# Shaping a Minibinder Against a Rep Protein

The starting design was a 69-residue minibinder that laid two helices across its target, the Rep protein from Gammaproteobacteria, and paired two strands with the target's own.

Target sequence: VRHCPICQWRFSLRWQAHFYHSLPRVAADYPDARWLFLTLTVRNCPITELGDTLTVMNAAFQRLKDRKEFRGVLGWVRTTEVTRGKDGSAHPHFHTLLMVSPSMLSGDGYVKHARWVELWRDCLRVE

Starting binder sequence: MTEEEFREKKEEAKKLLRKILRKARKNNSLASVYVSDSDDEEDVIVILLAGALAELSNGNVEASFKKPS

This is the structural model for those sequences.
Amino acid sequence: VRHCPICQWRFSLRWQAHFYHSLPRVAADYPDARWLFLTLTVRNCPITELGDTLTVMNAAFQRLKDRKEFRGVLGWVRTTEVTRGKDGSAHPHFHTLLMVSPSMLSGDGYVKHARWVELWRDCLRVE
Amino acid sequence: MTEEEFREKKEEAKKLLRKILRKARKNNSLASVYVSDSDDEEDVIVILLAGALAELSNGNVEASFKKPS
Repeated sequence: VRHCPICQWRFSLRWQAHFYHSLPRVAADYPDARWLFLTLTVRNCPITELGDTLTVMNAAFQRLKDRKEFRGVLGWVRTTEVTRGKDGSAHPHFHTLLMVSPSMLSGDGYVKHARWVELWRDCLRVE
Repeated sequence: MTEEEFREKKEEAKKLLRKILRKARKNNSLASVYVSDSDDEEDVIVILLAGALAELSNGNVEASFKKPS
């Protein structure tokens, strides 16, 4: 028997190839690149509304990528995690690893934590 | 790198991810930001951190990287 659980998880192999192909090339082109980890959430929602909530969050993320504060981001990896409250409600999170230019950490492009909160809130509210 | 070194770096990345997520979950704000403690974090750790994050999501992963022009 030569099968293993990891070999049977086809998606895991696909994303690994993606990362190993893409990330080293970006790193080589930007040897000074830094990283930060950005978690974006909304308030808990009923499980029956989770699909609509994720749709709203995806739209908001697309708007976030277009903001001027996002221009220093060289690449990103985003995953979705949904945790459950005791009442059975859903609490969706986007966990995003950002590869950024150094200016986003200590220069003209620096974005404070409070500014990330404002940006995400604004993106969630289309208006 | 050796197979043993790879395993050690992978465990380091998993520990880092758990630390980041613990801090993010304590934050009751709509957004949480974690910045590396070191200016010269190894590229391999960042790649392994991305992998650990994808495993957490059970395949709900998106990614995009800009190409220089």

The binder's first strand ran beside target Phe37 and Thr39, and its second beside target Trp76 and Arg78. Its first helix covered target Trp35, Phe37 and His95, while its second helix shared that surface and reached target Trp15, Phe19 and Tyr20.

All structures were computed, and the effect of each replacement on binding was likewise calculated rather than measured. Each mutant was compared with the parent sequence, meaning the best design up to that point.

## The strands and adjoining loops

For Ser36→Ile, the model expected binding to rise. In the loop after the binder's first strand, serine had simply rested against target Trp35. Isoleucine kept that contact and added backbone hydrogen bonds to target Arg34 and Trp35. Because β-branched side chains favor an extended backbone, isoleucine may have prolonged the strand pairing. This mutant became the parent sequence.

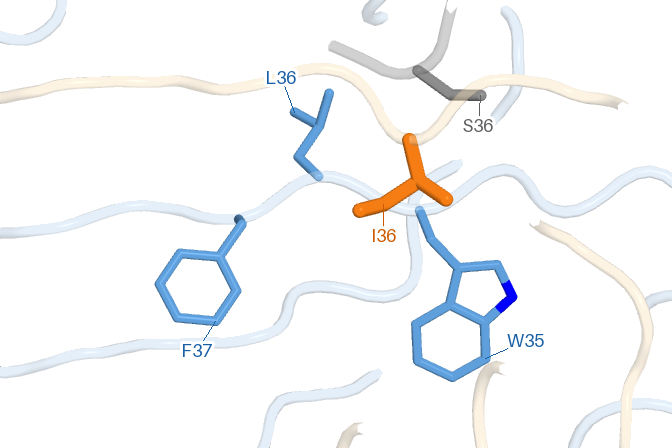
Ser36→Ile beside target Trp35, Leu36 and Phe37, with the old side chain gray, the new one orange and target residues blue. Only one of the repeated predictions is pictured each time, with dashes for its possible hydrogen bonds; only those that persist from model to model count as bonds in the text.

The Val61→Ala mutant was predicted to bind far worse. Valine, on the binder's second strand, had touched both Trp15 and Thr79 of the target, whereas alanine reached only Thr79. The binder shifted, gaining contacts near its N-terminus but losing others, including the hydrogen bond from its Ile36 to target Arg34. Valine was retained.

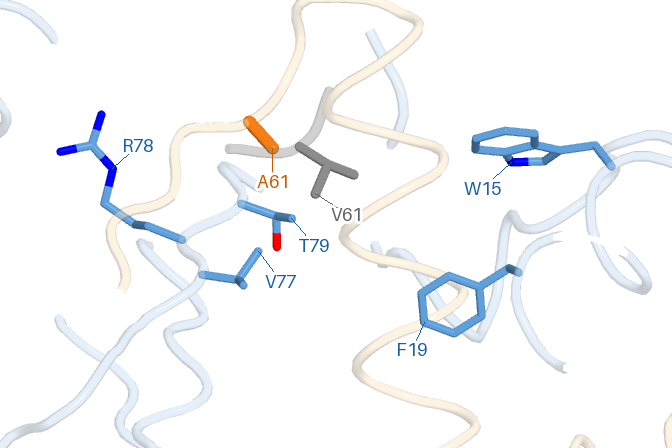
Val61→Ala among target Trp15, Phe19, Val77 and Thr79.

With Glu42→Lys, modelled binding was about as strong as in the parent sequence. This loop glutamate had no steady partner, and lysine only grazed target Ala33. Charge appeared to matter little here, and the replacement was not kept.

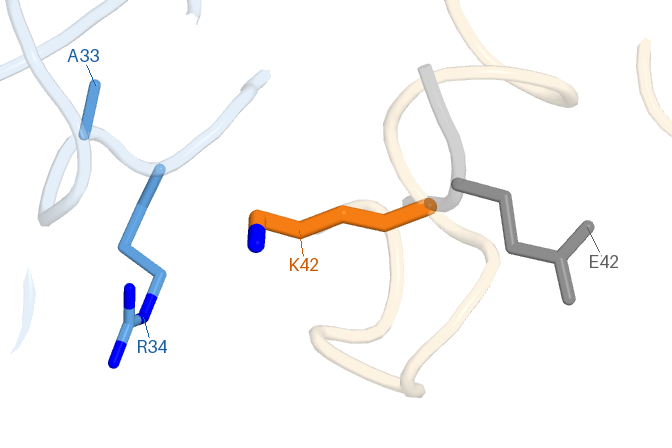
Glu42→Lys near target Ala33 and Arg34.

For Ile36→Gly, binding was expected to fall sharply. Isoleucine had engaged target Arg34 and Trp35, but the mutant could not be placed reliably, so its contacts were unknown. Glycine has no side chain to pack, and its flexibility may have loosened the backbone pairing. Isoleucine stayed.

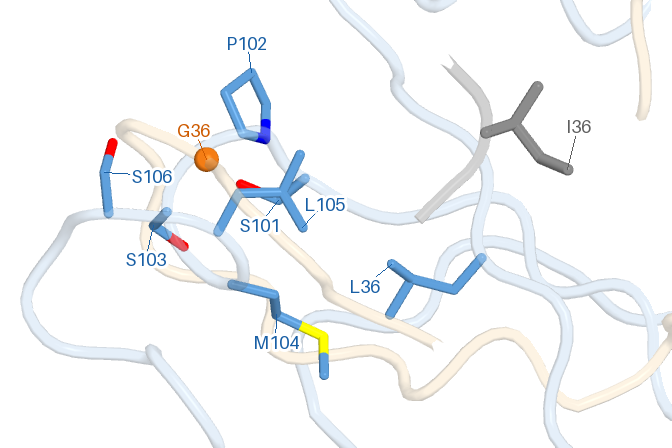
Ile36→Gly laid onto the parent's pose, with target Leu36 and Ser101 through Ser106.

The Ile36→Tyr mutant was computed to bind worse and was also set aside. Tyrosine preserved the packing and backbone pairing with target Trp35 but lost the hydrogen bond to target Arg34. Since isoleucine outperformed serine, glycine and tyrosine, its β-branched shape probably mattered more than bulk alone.

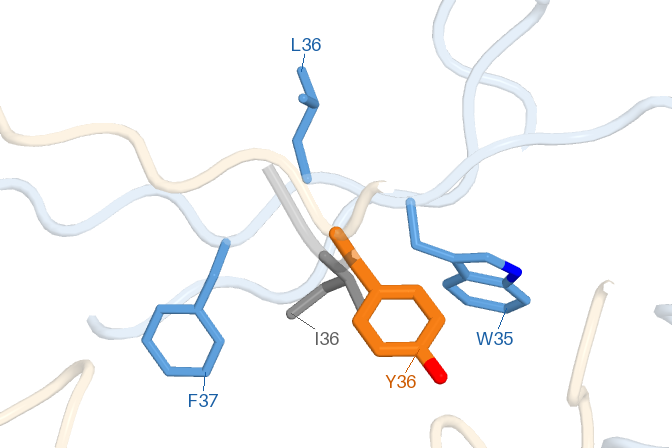
Ile36→Tyr beside target Trp35, Leu36 and Phe37.

## Along the second helix

In the Val46→Ile mutant, predicted binding was stronger than in the parent sequence. Both side chains lay against target Trp35, so no new partner explained the gain. The extra methylene group may have fitted more snugly against the indole ring. This mutant, carrying Ser36→Ile + Val46→Ile, became the parent sequence.

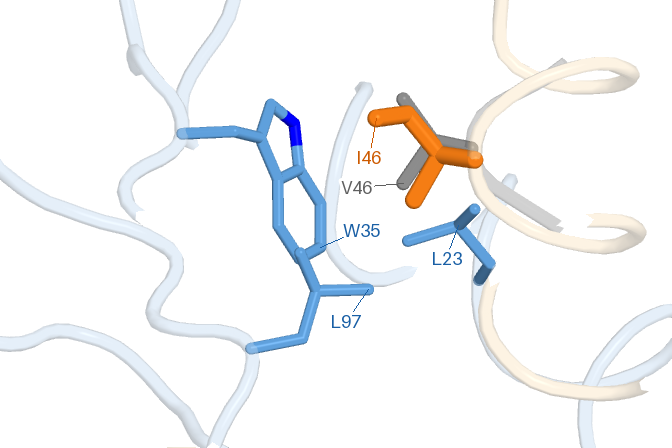
Val46→Ile with target Leu23, Trp35 and Leu97.

For Leu49→Ile, the model expected binding to hold. Leucine had packed against target Leu97, which its isomer only brushed. A looser hydrophobic contact seemed tolerable here but offered no advantage, and leucine remained.

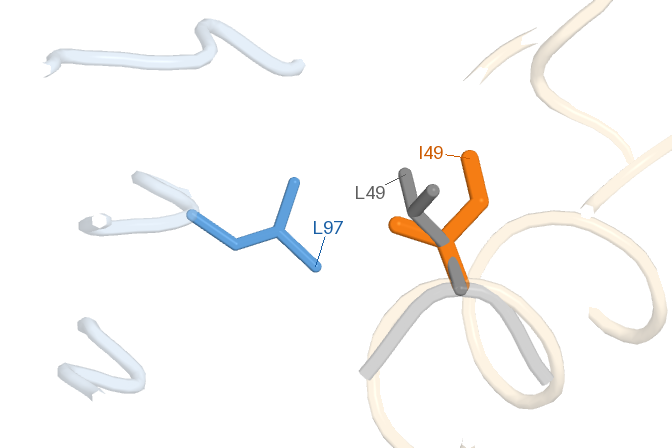
Leu49→Ile next to target Leu97.

The Glu55→Lys mutant was predicted to bind much as before. Glutamate had touched and hydrogen-bonded to target Ser12, while lysine made only glancing contact with that residue and target Gln16. The bond was probably worth little, as is common where water can substitute. The parent sequence was unchanged.

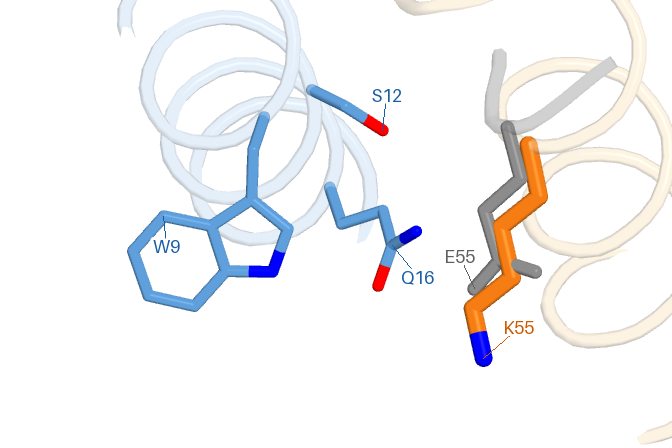
Glu55→Lys near target Trp9, Ser12 and Gln16.

With Leu56→Glu, computed binding was weaker than in the parent sequence. Leucine had leaned on target Glu81, but glutamate found no lasting contact, plausibly because the two carboxylates repelled each other. Among other rearrangements, the salt bridge between binder Glu41 and target Arg34 disappeared. Leucine was kept.

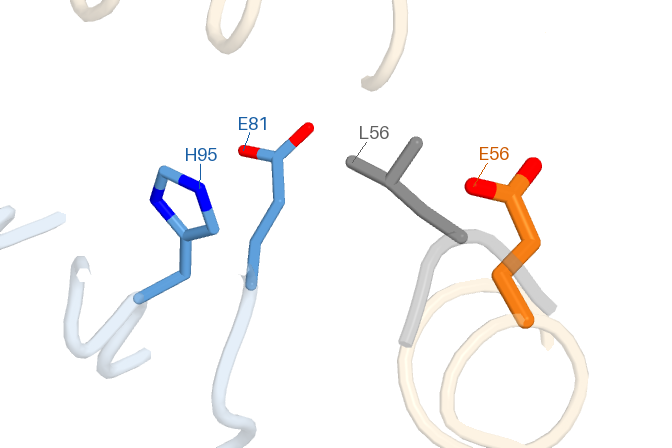
Leu56→Glu beside target Glu81 and His95.

## Around the two strands

For Asn27→Glu, binding was expected to stay about level. Asparagine, in the loop before the binder's first strand, had hydrogen-bonded to target His113, which glutamate scarcely reached. This polar contact also seemed dispensable, and the replacement was not carried forward.

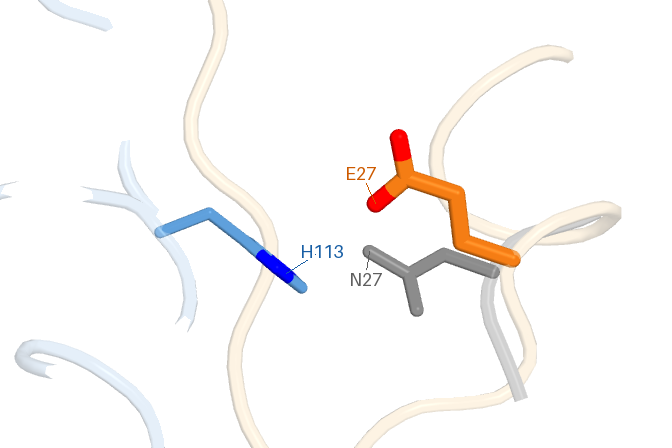
Asn27→Glu next to target His113.

Val61→Ala, now made in the parent containing Ile46, was predicted to bind worse. This time alanine kept target Trp15 and lost target Thr79, while binder Ile36 and Glu41 lost their bonds to target Arg34. In both backgrounds alanine held just one of valine's two partners, suggesting that it was too short to span them. Valine again stayed.

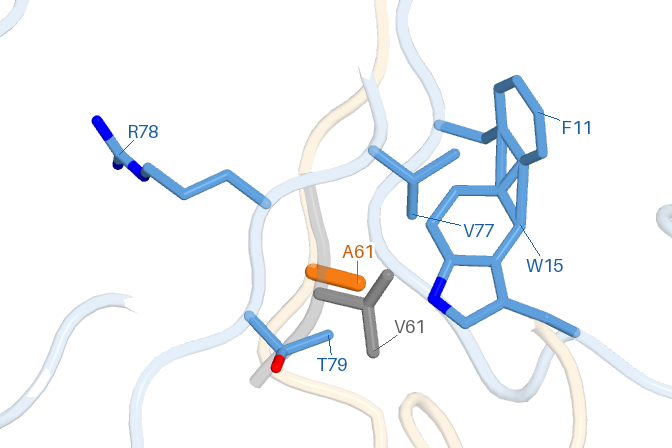
Val61→Ala among target Phe11, Trp15, Val77 and Thr79.

## The helix faces and a neighboring loop

In the Gly51→Met mutant, modelled affinity was close to that of the parent sequence. Glycine, in the second helix, had been just within reach of target Ser12, Trp15 and Gln16. Methionine settled against Gln16, but binder Ala50 lost its contact with target Trp15. The changes may have offset each other, and glycine was retained.

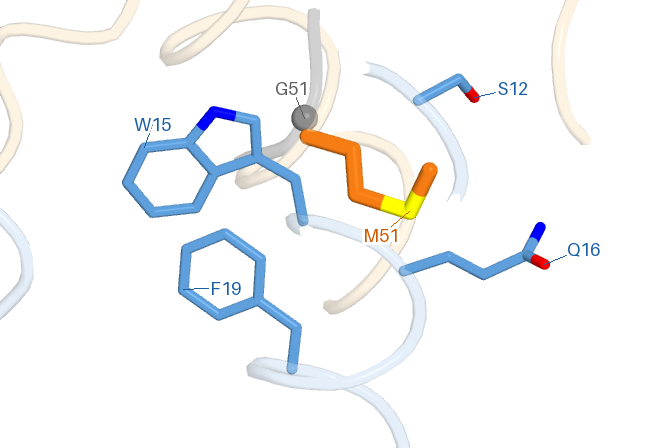
Gly51→Met facing target Ser12, Trp15, Gln16 and Phe19.

For Asn60→Arg, the model expected little change in binding. Asparagine, in the loop before the second strand, had paired its backbone with that of target Thr80. Arginine merely skimmed target Arg78, Thr79 and Thr80. The contacts did not explain why losing the bond cost so little, and the mutant was not adopted.

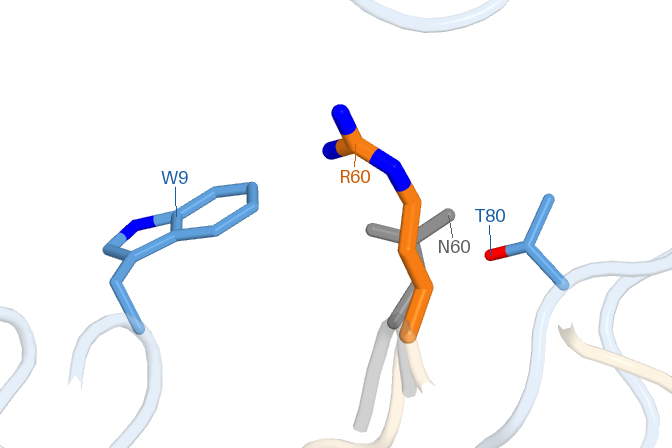
Asn60→Arg near target Trp9 and Thr80.

The Ile20→Val mutant was computed to bind about equally well. Both residues reached target Phe37 from the first helix, so the shorter side chain apparently sufficed. With no clear gain, isoleucine remained.

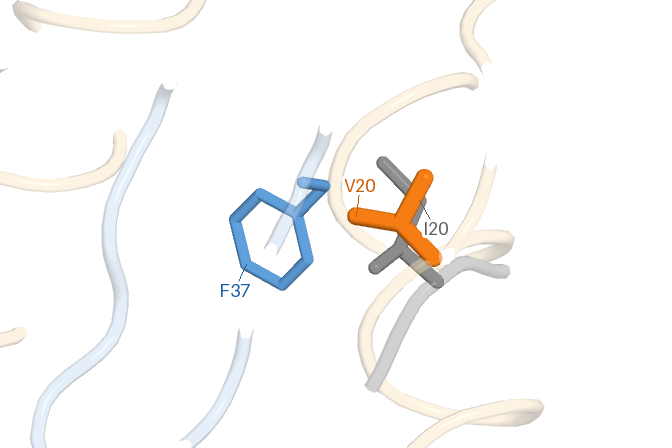
Ile20→Val beside target Phe37.

With Leu53→Glu, predicted binding was far weaker than in the parent sequence. Leucine had extended from the second helix onto target Phe37, Thr79 and His95, and the mutant yielded no trustworthy arrangement of the complex. Burying a carboxylate on this patch probably cost too much in lost hydration. The replacement was discarded.

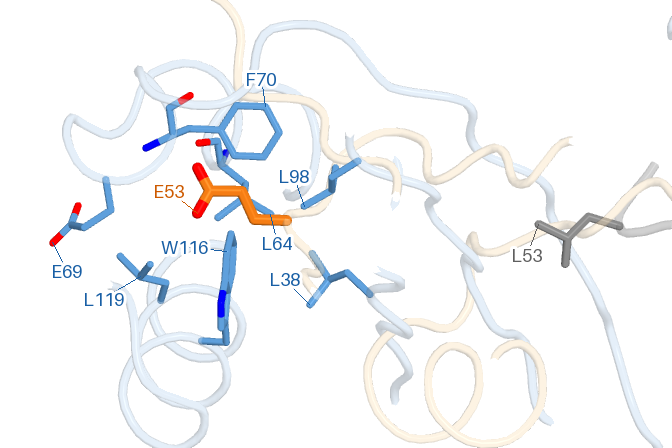
Leu53→Glu laid onto the parent's pose, with target residues including Leu38, Phe70, Leu98 and Trp116.

For Ala50→Glu, the model expected binding to drop steeply. Alanine, also in the second helix, had nestled against target Trp15 and Phe19. With glutamate, the binder's position became uncertain. Both charge and added size could have been unwelcome against these rings, and this mutant did not separate the two. Alanine was kept.

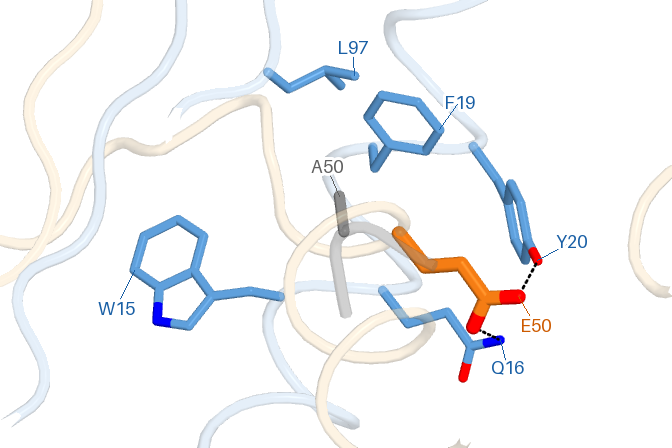
Ala50→Glu among target Trp15, Gln16, Phe19, Tyr20 and Leu97.

## The interface as a whole

The best design was Ser36→Ile + Val46→Ile. Its interface was modelled with confidence, and it was predicted to bind far better than the starting design.

Final binder sequence: MTEEEFREKKEEAKKLLRKILRKARKNNSLASVYVIDSDDEEDVIIILLAGALAELSNGNVEASFKKPS

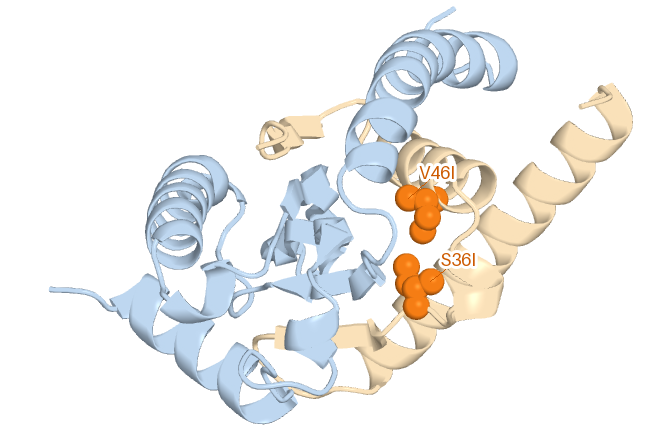
The final complex, with the target pale blue, the binder pale orange and the side chains from Ser36→Ile + Val46→Ile as orange spheres.

The predictions favored a binder that paired with the target's strands and covered the surface between them with well-fitted nonpolar side chains. Around target Trp35, isoleucine was the best residue tried at binder positions 36 and 46. The model also preferred valine at binder position 61 to span target Trp15 and Thr79, a small alanine at 50 against target Trp15 and Phe19, leucine at 53 over target Phe37, Thr79 and His95, and leucine at 56 beside target Glu81.

The same predictions argued against glutamate at binder positions 50, 53 and 56, glycine or tyrosine in place of Ile36, and alanine at 61. Binder positions 20, 27, 42, 49, 51, 55 and 60 each tolerated the one replacement tried, with no clear gain in expected binding.